# Nanobody designs against a Bradyrhizobium multiubiquitin domain-containing protein

The starting design was a 124-residue nanobody (VHH), modelled with all three CDR loops against a multiubiquitin domain-containing protein from Bradyrhizobium. All structures and changes in binding described here were computed, not measured.

Target sequence: MANDKEKEVKIVVNGTEHPVAKGTLTFDELTQIAFPGHPTDPNIVFSVTYDKAAQKPDHGSLLPGQEVEVKNHTVFDVTQTNRS

Starting design: QVQLVESGGSLVQPGGSLRLSCAASGRTNSLLVMGWFRQAPGKEREFVAAIRLLTGRTNYADSAKGRFTLSRDNTKNTVYLQMNSLKPDDTAVYYCAASTLVLLSGSAENYEYWGQGTQVTVSS

In silico complex, binder last:
């Protein structure tokens, strides 16, 4: 068997496939994948939801500071809103 | 749009230690991985180590495991390669590389930005 820590999987973020390392992804990594280069601005709020994750439950909301384990075809919806 | 500047390359005796730095500037907030490759005279560029900038998780080539430590300073957009127990075979130009992908594979094609390199020479 191949070494799992060197494997990649394909996830879907906002309908687009992304190759990522097998394992966990953080909230902040997912917001950067979805909105590359977004500024660190307290008026910007992100919402991250997931489905088909490699954990139980395999669906839900991901909050800042949390991680989610991914597998092939794990799906993320990432939205950005402006507080003001 | 991203510039990488390596420093710290030097002449050192076998068994010695050296710390390399790579500072990123420009549009750095999109970077998710940074790493090090090296190229010895007459050889192909080879992977040394990479780090996920937001988590600190690392991947090391077999030749680096146990001797080299890759770390980051997010406040300075800088990564460091601490190299211990250096051997003549470690003689190479060391290149900093960076990527917007969350992949720690040792494949150079996954890295979009490259520094100019810093020379490390291990010789008595």
């Amino acid at each position: 068997m191949a070494n799992d820590k060197e494997k990649e999987v394909k996830i879907v973020v906002n309908g687009t496939e992304h190759p990522v390392a097998k394992g966990t992804l953080t909230f902040d990594e997912l917001t950067q994948i979805a909105f590359p280069g977004h500024p660190t601005d307290p008026n910007i709020v992100f919402s991250v939801t997931y489905d088909k994750a490699a954990q139980k439950p395999d669906h839900g909301s991901l909050l800042p500071g949390q991680e989610v384990e991914v597998k092939n075809h794990t799906v993320f919806d990432v939205t950005q809103t402006n507080r003001s | 749009q991203v510039q990488l500047v390596e420093s710290g390359g030097s002449l050192v005796q076998p068994g010695g230690s050296l710390r390399l730095s790579c500072a990123a500037s420009g549009r750095t907030n999109s970077l998710l991985v940074m790493g090090w490759f090296r190229q010895a005279p007459g050889k192909e560029r080879e992977f040394v180590a990479a780090i996920r900038l937001l988590t600190g998780r690392t991947n090391y080539a077999d030749s680096a495991k146990g001797r080299f430590t890759l770390s980051r300073d997010n406040t300075k957009n800088t990564v460091y390669l601490q190299m211990n127990s250096l051997k003549p075979d470690d003689t190479a130009v060391y290149y900093c590389a960076a990527s917007t992908l969350v992949l720690l594979s040792g494949s150079a094609e996954n890295y979009e930005y490259w520094g100019q390199g810093t020379q490390v020479t291990v010789s008595s």

Numbering ran sequentially along each chain, with no antibody scheme. In CDR1, Asn29 hydrogen-bonded to target Gln32 and the loop backbone at Gly37 and His38, while Leu32 rested on Gln32. In CDR2, Arg52 bonded to the backbone of target Thr24 and formed a salt bridge with Glu29, and Leu54 lay against the helix at Asp28 and Glu29. In CDR3, Val102 paired backbones with target Ala21 and nestled among Leu25, Glu29 and Ile33, while Leu103 covered the target's strand residues Glu8, Pro19 and Val20.

Every replacement was made in the binder, on the best design so far, called the working design.

Design 1. Val33→Ser changed a CDR1 residue with no steady target contact, and Leu103→Ile changed the one covering target Glu8, Pro19 and Val20. The variant was predicted to bind far more strongly than the start and became the working design. Ser33 made no steady contact, and Ile103 only grazed the target. However, binder Ser30 now met target Pro36, Leu101 met Pro19, and Ser105 hydrogen-bonded to Glu8. The loops may have settled differently, though neither replacement could be credited alone.

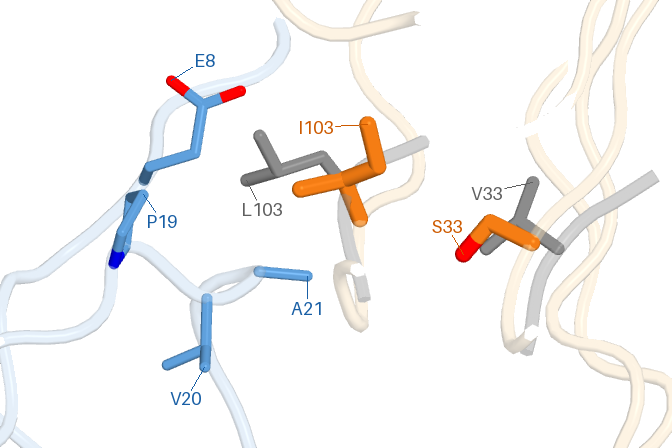
Leu103→Ile and Val33→Ser with target Glu8, Pro19, Val20 and Ala21; old side chains are gray, new ones orange and target residues blue. Here and below, any dashes link polar atoms that lie close in one sampled model; the text follows the consensus of the predictions, so the two can differ.

Design 2. Asn110→Tyr replaced a CDR3 residue that hydrogen-bonded to target Glu8. The computed verdict was a gain, and the replacement was carried forward. Tyr110 lay against Glu8 and Pro19, and binder Ile103 now reached target Val20. A broad ring probably covered this strand surface better than a small amide.

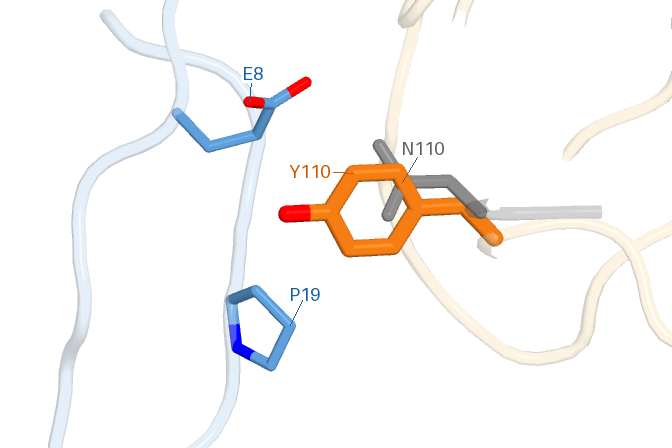
Asn110→Tyr with target Glu8 and Pro19.

Design 3. Leu54→Glu, Val102→Leu and Ser105→Leu altered, respectively, the contact with target Asp28 and Glu29, the residue paired with Ala21, and the hydrogen bond to Glu8. In the model, the variant engaged the target far less strongly than the working design and was dropped. It could not be placed reliably on the target. Charge repulsion, crowding at position 102 and a lost hydrogen bond were all possible causes.

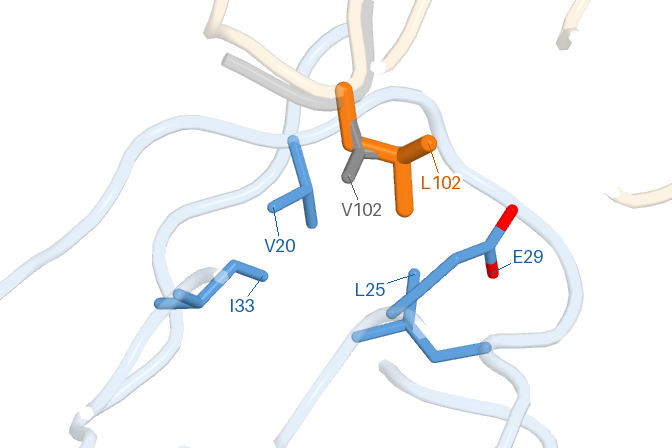
Val102→Leu with target Val20, Leu25, Glu29 and Ile33.

Design 4. Leu32→His replaced the CDR1 residue resting on target Gln32. The prediction made this a loser by a wide margin, and leucine stayed. No dependable binding arrangement emerged, so the contacts offered no explanation. A flat, polar ring may have fitted poorly where leucine had met the helix.

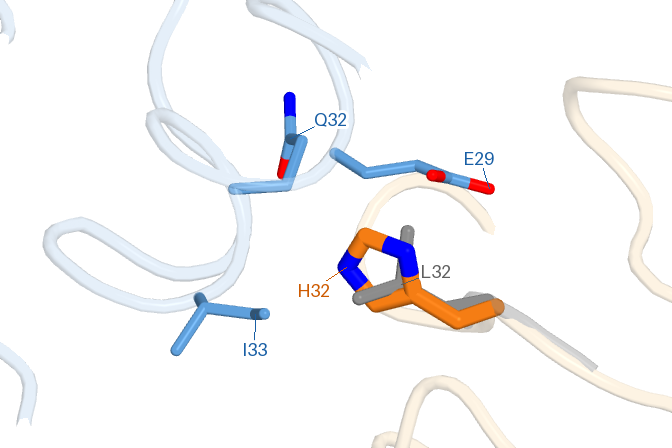
Leu32→His with target Glu29, Gln32 and Ile33.

Design 5. Ser105→Asp replaced the CDR3 hydroxyl that bonded to target Glu8. Predicted binding was far weaker than for the working design, which was retained. Asp105 put a negative charge near Glu8, and binder Leu101 lost its contact with target Pro19. Exchanging a hydrogen-bond donor for a repelling carboxylate was the likely cause.

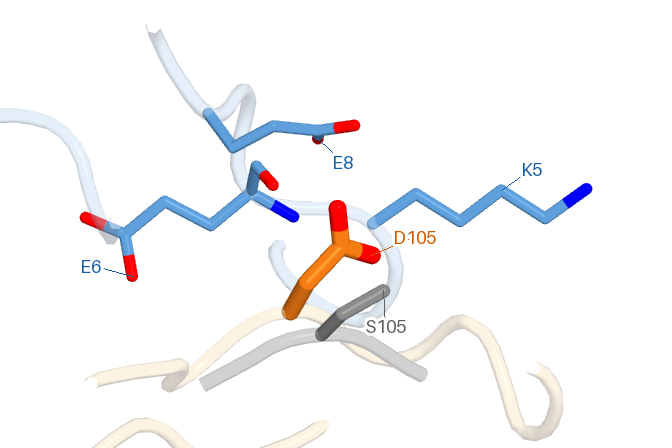
Ser105→Asp with target Lys5, Glu6 and Glu8.

Design 6. Arg27→Pro, Asn29→Gly and Gly106→Leu were made together. Arg27 had no steady contact, Asn29 bonded to the backbone of target Gly37, and Gly106 brushed target Asp4. The computed verdict was neutral, and none was kept. Pro27 and Leu106 made no steady contact, while Gly29 only skimmed target Gln32 and Gly37. The asparagine's hydrogen bond appeared dispensable, unless the other replacements compensated.

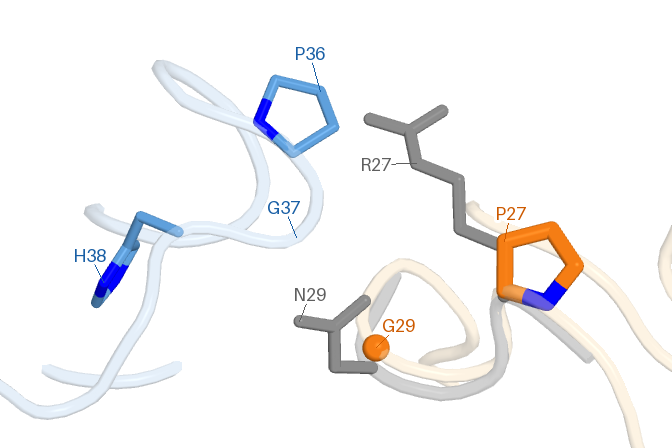
Asn29→Gly and Arg27→Pro with target Pro36, Gly37 and His38.

Design 7. Tyr110→Phe removed the hydroxyl from the ring lying on target Glu8 and Pro19. The variant was expected to engage the target about as strongly as the working design, and tyrosine stayed. Phe110 kept the same contacts, suggesting that the ring supplied the benefit.

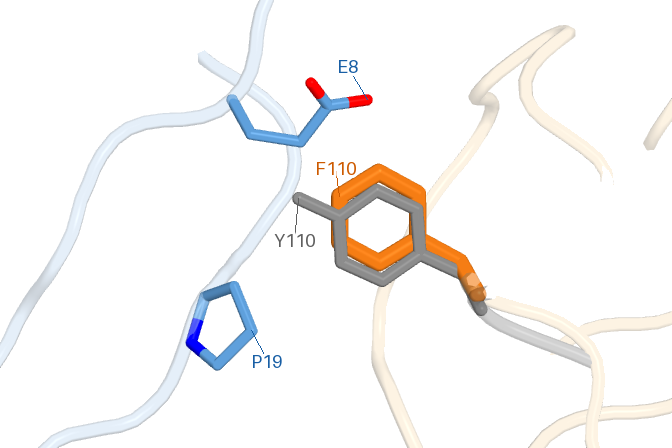
Tyr110→Phe with target Glu8 and Pro19.

Design 8. Asn59→Tyr changed a CDR2 residue against target Asn3 and Glu6. It came with Val102→Ile, beside target Leu25, Glu29 and Ile33, and Ile103→Trp, on Val20. The combination was a heavy loser in the prediction and was discarded. Tyr59 and Trp103 made only glancing contact, and Ile102 kept its backbone bond but lost Ile33. Binder Ser105 and Tyr110 both let go of target Glu8. The added bulk may have displaced CDR3.

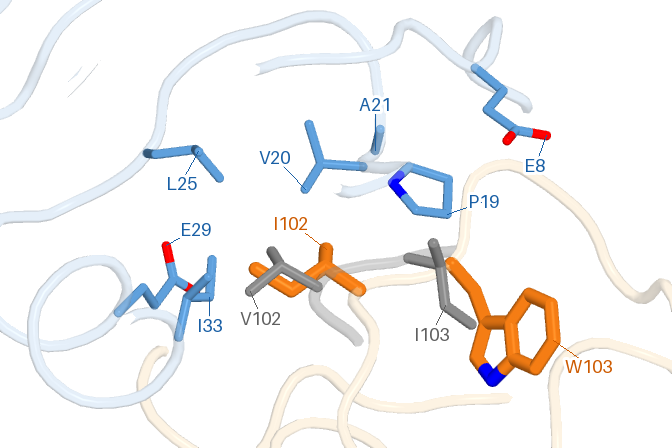
Val102→Ile and Ile103→Trp with target Glu8, Pro19, Val20, Ala21, Leu25, Glu29 and Ile33.

Design 9. Leu54→Phe enlarged the CDR2 residue against target Asp28 and Glu29. Predicted binding matched the working design's closely, and leucine was retained. Phe54 touched the same residues, although binder Ser30 lost target Pro36. This face of the helix seemed to accept either nonpolar side chain.

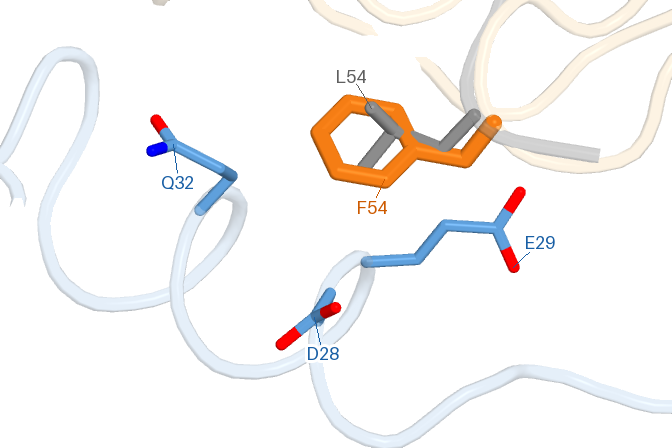
Leu54→Phe with target Asp28, Glu29 and Gln32.

Design 10. Ser30→Ile changed the CDR1 residue on target Pro36, Leu101→Lys the CDR3 residue on Pro19, and Glu112→Asp one without steady contact. The computed verdict was a gain, making this the working design. Ile30 lightly brushed target Pro36 and Gly37, Lys101 still lay on Pro19, and Asp112 stayed clear. The contacts did not explain the gain. Lysine may have suited the acidic surroundings, but it was never tested alone.

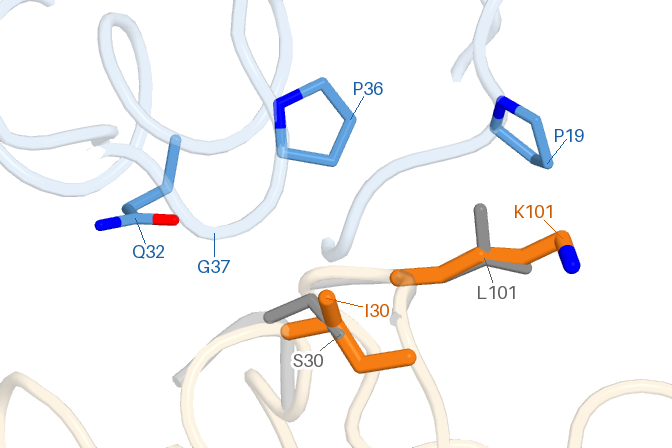
Ser30→Ile and Leu101→Lys with target Pro19, Gln32, Pro36 and Gly37.

Design 11. Asn29→Tyr, Asn59→Trp and Lys101→Tyr introduced aromatic rings. Asn29 had bonded to target Gly37, Asn59 by now had no steady contact, and Lys101 had rested on Pro19. The modelled variant engaged the target far less strongly and was dropped. Tyr29 touched Gly37 without the hydrogen bond, Trp59 reached target Asp4, and Tyr101 stayed on Pro19. Binder Ile103 lost target Val20, hinting at a shifted CDR3, but no single replacement could be blamed.

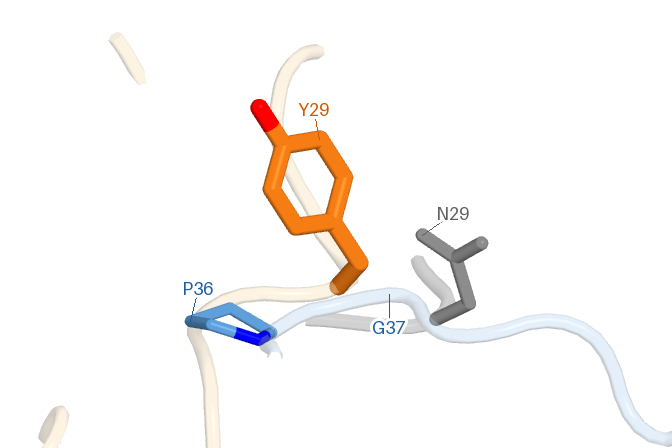
Asn29→Tyr with target Pro36 and Gly37.

Design 12. Asn29→Arg alone replaced the side chain bonded to target Gly37. The prediction rated it neutral for binding, and it was not adopted. Arg29 lay along the target loop at Gly37 and Pro39 without that hydrogen bond, again suggesting a tolerant position.

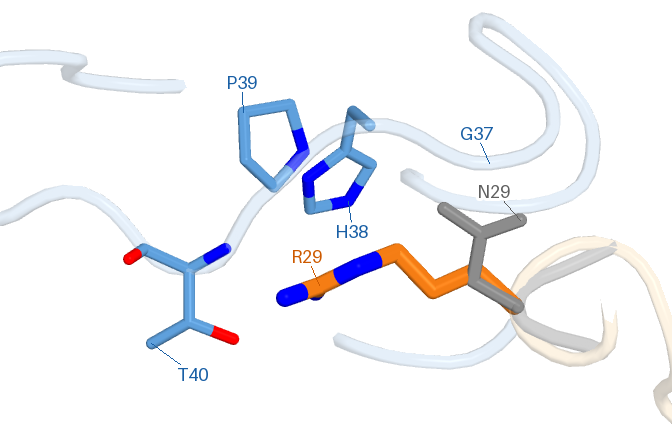
Asn29→Arg with target Gly37, His38, Pro39 and Thr40.

Design 13. Leu54→Gly removed the side chain against target Asp28 and Glu29, and Tyr110→Lys replaced the ring on Glu8 and Pro19. Binding was predicted to be far weaker, and both were rejected. Gly54 hardly reached Glu29, while Lys110 formed a salt bridge with Glu8. Binder Arg57 lost the bonds it had been making to target Thr24 and Glu67, and Lys101 left Pro19. The new charge pair apparently could not offset these losses.

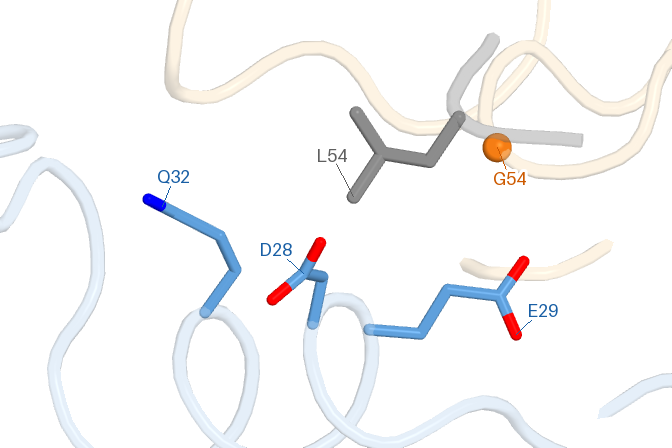
Leu54→Gly with target Asp28, Glu29 and Gln32.

Design 14. Arg27→Val replaced a CDR1 residue that by then just brushed target Pro36. The computed verdict was neutral, and arginine stayed. Val27 made no steady contact, while binder Asn59 picked up target Glu6. Position 27 seemed too peripheral to matter much.

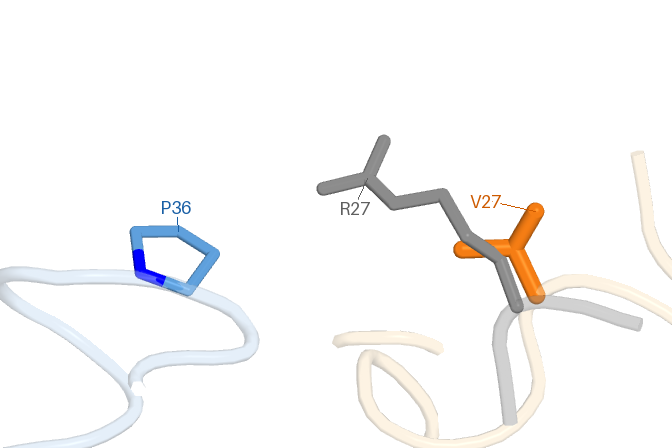
Arg27→Val with target Pro36.

Design 15. Ile103→Ser replaced the CDR3 residue resting on target Val20. The variant was predicted to engage the target far less strongly than the working design and was set aside. Ser103 hydrogen-bonded to target Glu8, but binder Val102 lost its backbone bond with Ala21. Isoleucine probably both covered Val20 and held its neighbour in position.

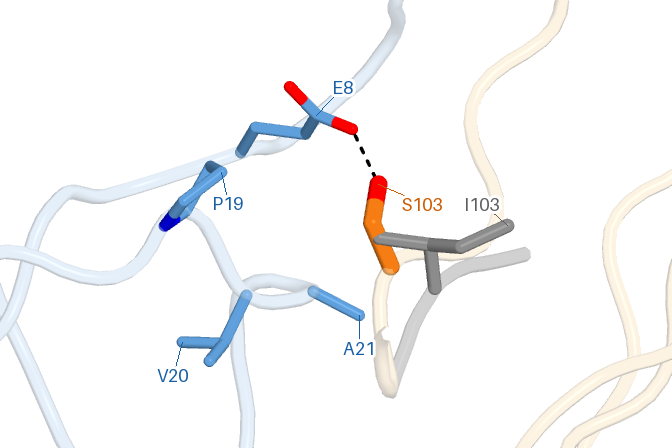
Ile103→Ser with target Glu8, Pro19, Val20 and Ala21.

Design 16. Arg57→Tyr changed the CDR2 residue that hydrogen-bonded to target Thr24 and formed a salt bridge with Glu67, while Ser105→Asp changed the one bonded to Glu8. The pair was a predicted loser and was not kept. Tyr57 hydrogen-bonded to Glu67, and Asp105 again sat near the like charge of Glu8, although binder Tyr110 gained a bond to that glutamate. Repulsion probably contributed, as in design 5, leaving the effect of Tyr57 uncertain.

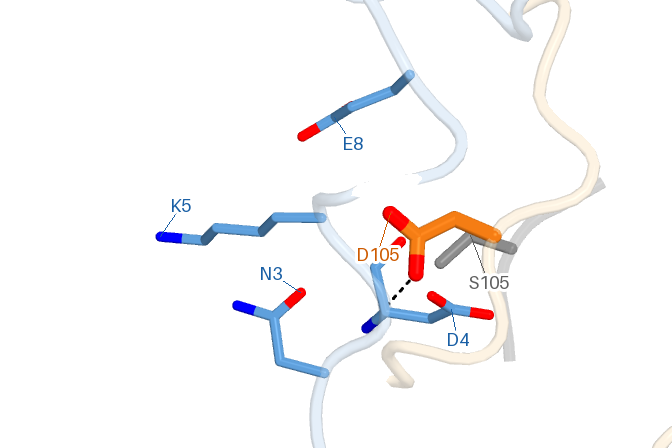
Ser105→Asp with target Asn3, Asp4, Lys5 and Glu8.

Design 17. Asn29→Leu replaced the residue bonded to target Gly37, and Leu54→Glu the one against Asp28 and Glu29. Predicted binding was weaker, so the working design stood. Leu29 still touched Gly37. Glu54 met target Thr26 and Glu29 but brought its charge close to Asp28, and binder Ile103 lost target Val20. Since position 29 had tolerated other changes, the glutamate was the likelier cause.

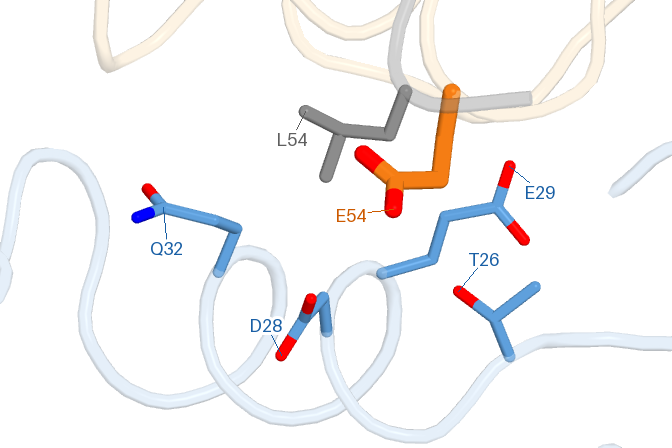
Leu54→Glu with target Thr26, Asp28, Glu29 and Gln32.

Design 18. Ile103→Leu and Tyr110→Asn restored the starting residues in place of those on target Val20 and on Glu8 and Pro19. The computed verdict was a large loss, and neither was kept. Leu103 again covered Glu8, Pro19 and Val20, but Asn110 scarcely touched Glu8. Losing the ring probably mattered, in line with design 2, and leucine's wider contact did not rescue the pair.

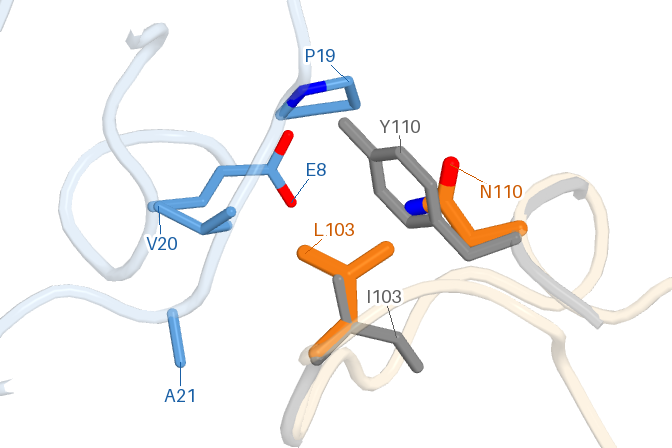
Ile103→Leu and Tyr110→Asn with target Glu8, Pro19, Val20 and Ala21.

The best overall was design 10, carrying Ser30→Ile, Val33→Ser, Leu101→Lys, Leu103→Ile, Asn110→Tyr and Glu112→Asp. It was predicted to bind far more strongly than the start, with a confidently modelled interface.

Final design: QVQLVESGGSLVQPGGSLRLSCAASGRTNILLSMGWFRQAPGKEREFVAAIRLLTGRTNYADSAKGRFTLSRDNTKNTVYLQMNSLKPDDTAVYYCAASTKVILSGSAEYYDYWGQGTQVTVSS

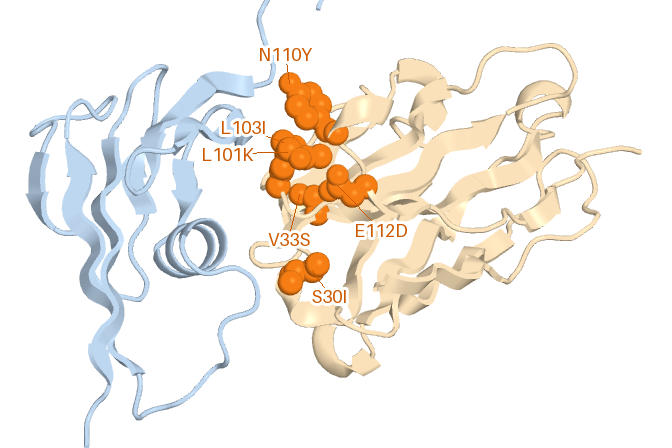
The whole final complex, with the target pale blue, the binder pale orange and side chains that differ from the start as orange spheres.

The predictions favored a CDR3 fitted closely to the target's strands. Binder Val102 paired with the backbone of target Ala21, Ile103 covered Val20, Lys101 rested on Pro19, and Ser105 hydrogen-bonded to Glu8. Position 110 called for an aromatic ring, tyrosine or phenylalanine, over Glu8 and Pro19. Along the target helix, the predictions favored leucine at binder position 32 and leucine or phenylalanine at 54. Binder Arg52 and Arg57 paired with target Glu29 and Glu67, although neither was tested alone. Positions 27 and 29 appeared more forgiving.

The clearest things to avoid, by prediction, were aspartate at binder position 105, histidine at 32 and serine at 103. Glutamate or glycine at 54 and larger side chains at 102 or 103 were also suspect, though tried only in combination. On this acidic surface, the models favored nonpolar coverage and an intact backbone pairing, with the binder's negative charges kept away from target Glu8 and Asp28.